Mutational analysis of a minibinder against a nuclear transport factor 2 family protein

The target is a nuclear transport factor 2 family protein from Gammaproteobacteria, and the sequence used may be one domain of it.

Target sequence: MSAEMTRQIGERDAALFTSIFDNCNAENVGAMVTDDFEFYHDKWGLTGNTKQQFVDSIAGMCKRIQDGTDFRARRELIQGSMKVYPLNNYGAVETGSHRFYALTPGQPDRLTETAQFTHIWKNEQGVWKLARVISFDHQLAK

Starting binder, 66 residues: DDDDIFSFFQQFFLFYLDNYLAKNGPDDPQAIRLLSSLRDENGKVVTPEEYLKLTLKQRRAIIRKQ

The site combines hydrophobic target residues, including F21, F39, W44, F54, M61, F71 and F100, with polar and charged ones such as H41, R64, D70, E113 and H138. The binder meets it mainly through helix 1 and the preceding loop. All structures and binding effects described here are computed, and none is measured. Mutations always refer to the binder, and each variant is made from and compared with the incumbent, the best design up to that point.

F9S+Y16F is predicted to bind more weakly than the incumbent. In the starting design, binder F9 lies against target F39, H41, F100 and H138, while binder Y16 rests on target T47 and Q53. The variant removes the ring from the first and the hydroxyl from the second. It cannot be placed reliably on the target, so its contacts offer no explanation, and neither mutation is kept.

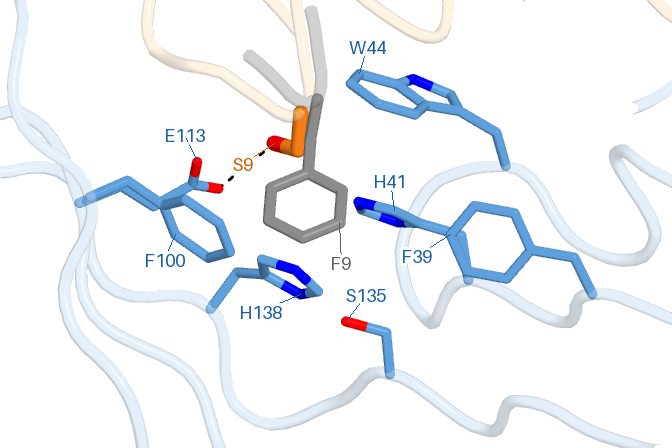
F9S is shown near target F39, H41, F100 and H138, with the old side chain gray, the new one orange and target residues blue. These views use one predicted model apiece and draw its polar contacts as dashes; the description keeps to bonds found in a majority of the models.

On the predictions, F6M+S37T is a gain for binding. Binder F6, in the opening loop, only grazes target F71, and the more flexible methionine brushes A102 and T112 as well. Position 37, in helix 2, stays at the fringe of target K43 and W44. Binder Q11 gains packing against target F71, while binder F15 loses target D56. These small shifts do not clearly explain the gain. Both mutations enter the incumbent.

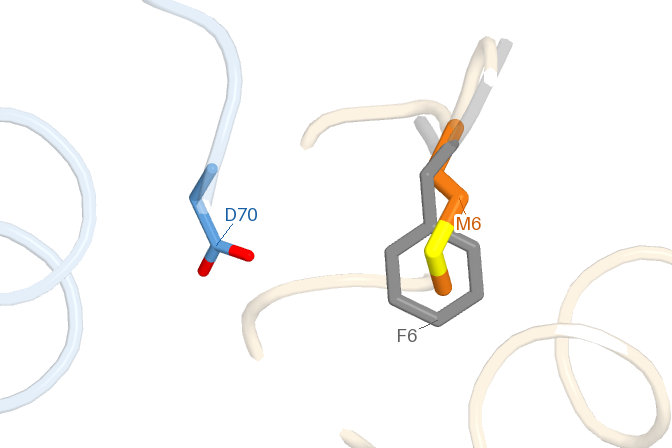
F6M is shown beside target D70.

With I5P+L56D in place, the target is predicted to be engaged less well than by the incumbent. Proline retains the contacts of binder I5 with target F71, A102 and R110. In helix 4, D56 turns a marginal leucine contact into a salt bridge with target R64, and binder D4 pairs with target R110. However, binder Q11 no longer packs against target F71, and binder R60 loses its hydrogen bond to the target T69 backbone and sits near the like charge of R64. These costs may outweigh the new ion pairs, and the variant is dropped.

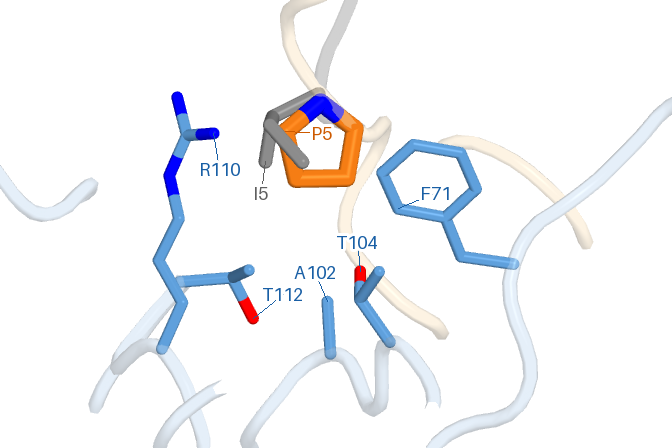
I5P is shown among target F71, A102, R110 and T112.

Modelled engagement of the target by the I5P+Y16F variant wanes. Binder P5 again keeps the isoleucine's partners, and again the D4 salt bridge appears while Q11 loses packing against target F71. Binder F16 holds target T47 but not Q53. The recurrence suggests that proline, which restricts the backbone, suits this loop poorly, although it is never tested alone. The incumbent stands.

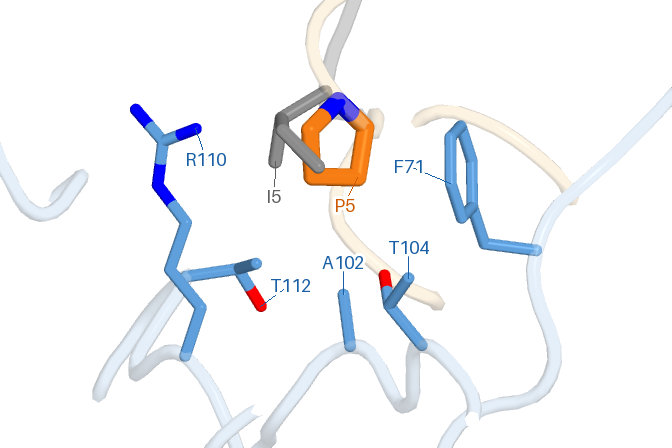
I5P is shown with target F71, A102, T104, R110 and T112.

Prediction places F12M+L34F about level with the incumbent. Binder F12, in helix 1, lies among target F39, F54, S57 and I58, and methionine keeps only F39. Position 34, in helix 2, remains peripheral to target W44 and L46. The contacts do not explain why the reduced packing costs so little. Neither mutation is adopted.

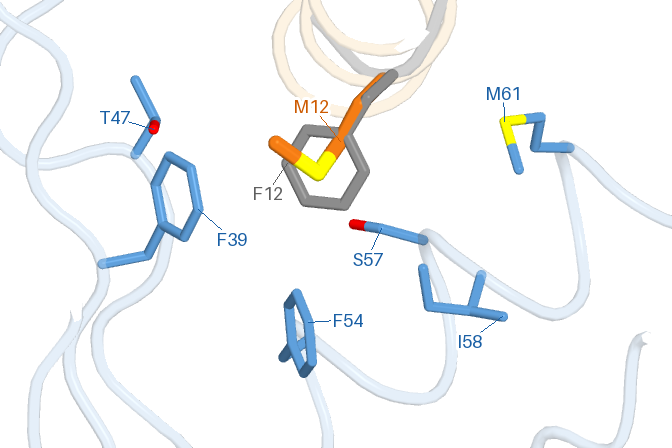
F12M is shown among target F39, F54, S57 and I58.

Against the incumbent, L34F+R60L is predicted to be far weaker. Binder F34 and L38 now settle against target W44, but leucine at position 60 makes no lasting contact, whereas arginine forms a salt bridge with target D70 and a hydrogen bond to the T69 backbone. Binder Q11 also loses its hydrogen bond to the target F71 backbone. Since L34F was tolerated in the preceding variant, loss of the arginine is the likelier cause. The pair is discarded.

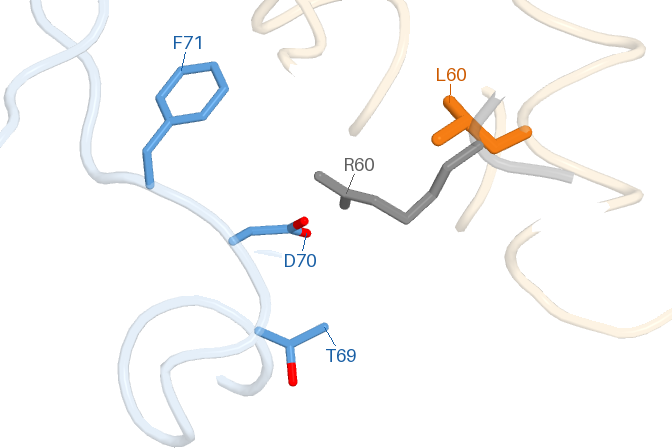
R60L is shown beside target T69, D70 and F71.

F12Y+F15P emerges as a predicted gain for binding. Binder Y12 preserves the phenylalanine's packing, adds target T47 and forms a hydrogen bond to that residue's backbone. A ring with a polar tip plausibly suits a hydrophobic pocket edged by accessible backbone. Binder P15 keeps target S57 and G60 and exchanges R64 for M61. Proline usually strains a helix, but its compact ring may fit the close approach at G60. Binder Y16 also gains a hydrogen bond to the target L46 backbone. Both mutations are carried forward, with their separate contributions unresolved.

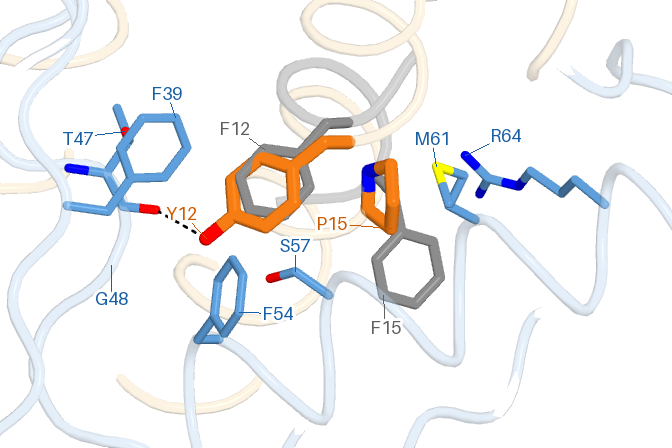
F12Y and F15P are shown with target F39, T47, F54, S57, M61 and R64.

With Q11N+Q66V in place, the target is expected to be engaged about as well as by the incumbent. The shorter binder N11 still meets target M61 and D70 but trades the hydrogen bond to the F71 backbone for one from its own backbone to R64. At the binder's C terminus, V66 keeps target W44 and loses the hydrogen bond to K43, which binder T37 now engages instead. The salt bridge from binder D18 to target R64 also lapses. The changes appear to balance, and the incumbent is retained.

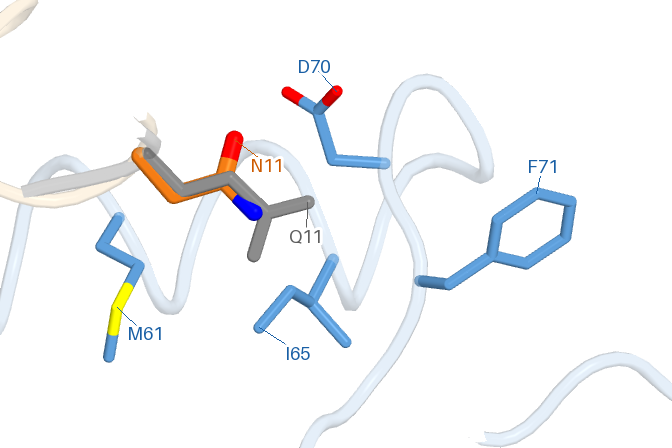
Q11N is shown among target M61, I65, D70 and F71.

Predicted engagement by the S7K+Q66W variant falls sharply. In the incumbent, binder S7 forms a hydrogen bond with target E113 just ahead of helix 1, and binder Q66 lies against target K43 and W44. Lysine could complement E113 in charge, but both replacements are bulkier and may not fit. No dependable binding arrangement is found, so the cause remains uncertain and the variant is set aside.

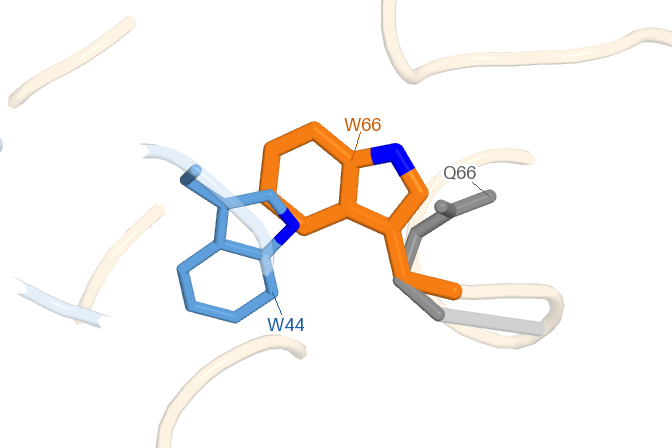
Q66W is shown beside target W44, with the variant laid onto the earlier design's pose.

Computation puts F9I+D18A far below the incumbent. Binder F9 spans target F39, H41, W44, F100 and H138, whereas isoleucine reaches only H41. A18, further along helix 1, gives up the salt bridge to target R64, although binder L14 and L56 now lie against that arginine. Isoleucine probably leaves the pocket underfilled while offering nothing to its polar groups, but the lost charge pair may also contribute. Neither mutation is kept.

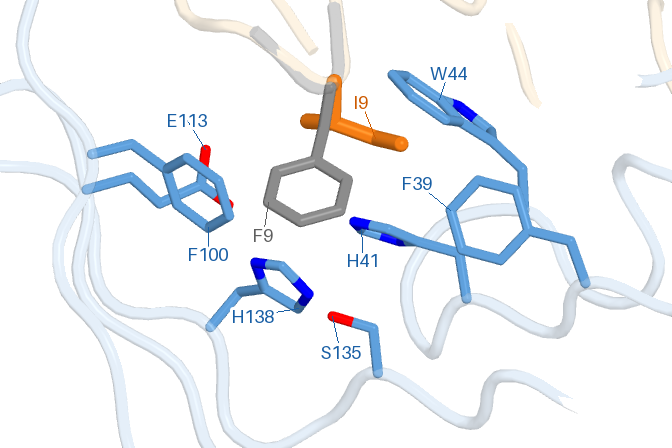
F9I is shown among target F39, H41, W44, F100 and H138.

Compared with the incumbent, F9S+L56D is predicted to bind more strongly. Binder S9 gives up contact with target F39 and F100 but forms hydrogen bonds with H41, E113 and H138, and its backbone also bonds to E113. A small hydroxyl side chain thus seems able to serve the polar side of this pocket, as isoleucine cannot. Binder D56 takes over from D18 as the salt-bridge partner of target R64, and binder L14 rests against the same arginine. Each mutation appeared earlier in a weaker variant, so their value probably depends on the accompanying mutations or on the background, which now includes Y12 and P15. Both join the incumbent.

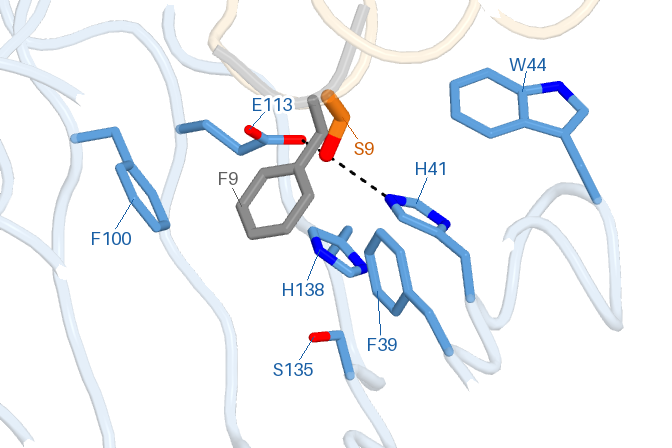
F9S is shown with target H41, W44, E113 and H138.

In the model, D4A+Y16F makes little difference to binding. Binder position 4 has no persistent target contact as either residue. Without the hydroxyl, binder F16 loses the hydrogen bond to the target L46 backbone, but it keeps T47 and picks up Q53. The hydroxyl therefore seems dispensable in this background, even alongside S9, a pairing that fared worse in the starting design. The incumbent is unchanged.

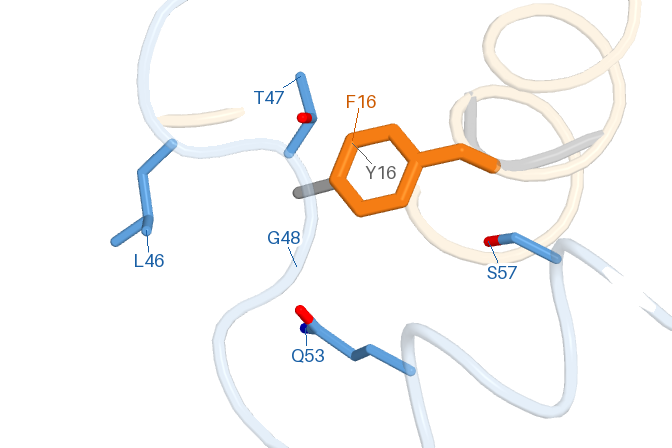
Y16F is shown beside target L46, T47 and Q53.

With L14K+T37F in place, predicted engagement is poorer than the incumbent's. Binder K14 still lies against target R64, as the leucine does, but brings a positive charge close to it, and repulsion is a plausible cost. Binder F37 remains marginal, skimming target K43 instead of W44. Binder Y16 also loses its hydrogen bond to the target L46 backbone while gaining contact with Q53. The variant is not retained.

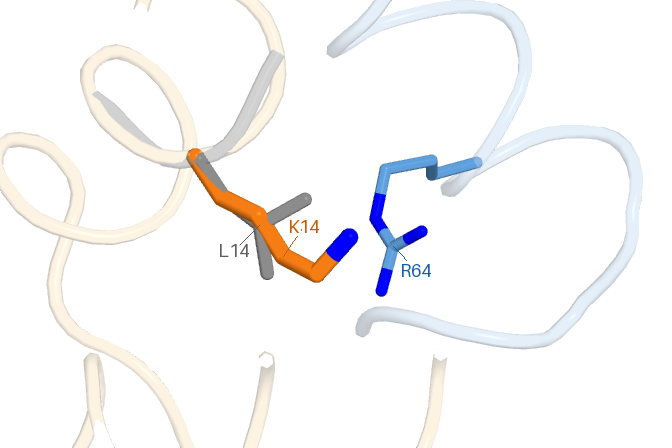
L14K is shown beside target R64.

Engagement by the P15L+N19Q variant is predicted to drop steeply. Binder L15 keeps target G60 and M61 and extends to R64, which binder L14 ceases to contact. Further along helix 1, Q19 replaces a glancing contact with hydrogen bonds to target D56 and S57. The added contacts do not account for the loss, though the larger side chains might disturb how the helix sits. Both mutations are dropped.

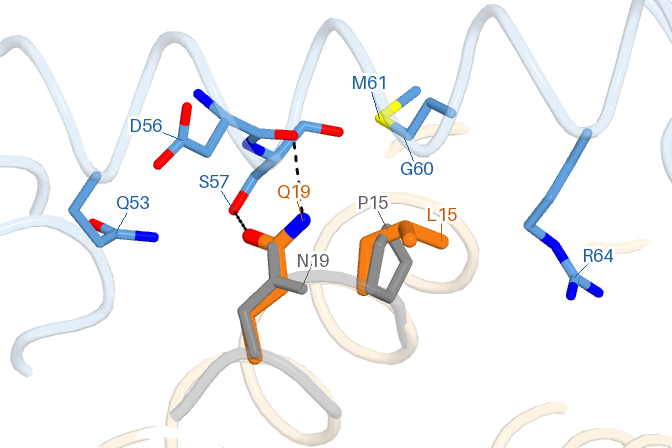
P15L and N19Q are shown with target D56, S57, G60, M61 and R64.

Modelling ranks M6I+L38F below the incumbent. Binder I6 rests against target D70, which methionine only brushes, and loop position 38 stays at the edge of target W44. Binder L14 again loses target R64, while small gains appear elsewhere, including binder F8 against target I20. A branched hydrocarbon beside a carboxylate may be unfavorable, but the contacts give no clear cause. The incumbent remains.

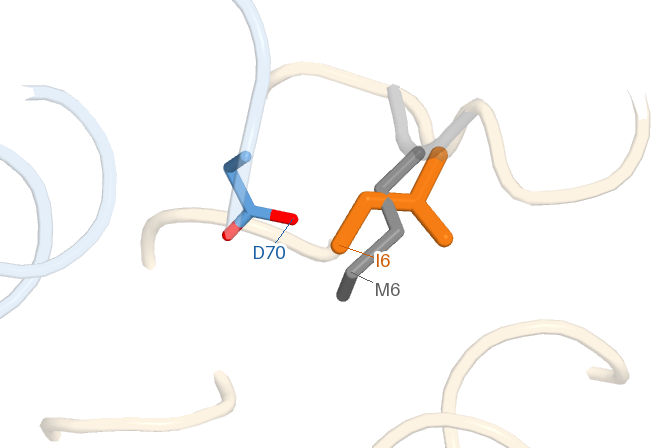
M6I is shown beside target D70.

Relative to the incumbent, Y16R+L38Q is predicted to be far weaker. Binder Y16 lays its ring on target T47 and bonds to the L46 backbone, whereas binder L38 has only slight contact with target W44. The variant has no reliable placement on the target. Replacing the ring with a flexible, charged side chain is a plausible cause, although L38Q could also disturb the binder itself. Neither mutation is adopted.

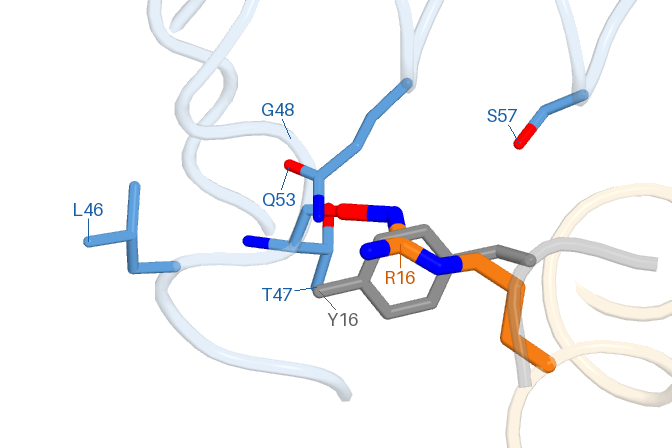
Y16R is shown with target L46, T47, Q53 and S57.

The best design overall carries F6M+F9S+F12Y+F15P+S37T+L56D. It is predicted to bind far better than the starting design, and its interface is modelled with confidence.

Final binder: DDDDIMSFSQQYFLPYLDNYLAKNGPDDPQAIRLLSTLRDENGKVVTPEEYLKLTDKQRRAIIRKQ

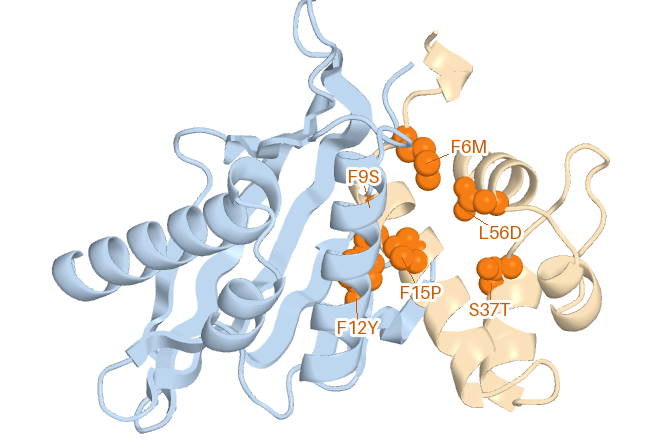
The final complex is shown with the target pale blue, the binder pale orange and the side chains that differ from the start as orange spheres.

The predictions favor a binder whose first helix combines aromatic packing with well-placed hydroxyls. Binder F8 lies against target F21, M61 and F100, and F13 against W44 and T47, although neither position was varied. The favored combination has tyrosine at position 12, reaching the target T47 backbone, a compact proline at 15 against target G60 and M61, and an aromatic ring at 16. In that setting, serine at 9 suits target H41, E113 and H138. Around this core, the predictions favor I5 against target F71, a small polar residue at 7 beside target E113, leucine at 14 and aspartate at 56 beside target R64, and arginine at 60 for target D70.

Changes to avoid, with the caveat that all were tested in pairs, include proline at 5, isoleucine at 9, lysine at 14, arginine at 16 and loss of R60, along with the bulkier combinations tried at 7 and 66 and at 15 and 19. Extra contacts alone do not ensure better predicted binding, and a mutation present in a weaker variant may still belong in a stronger one.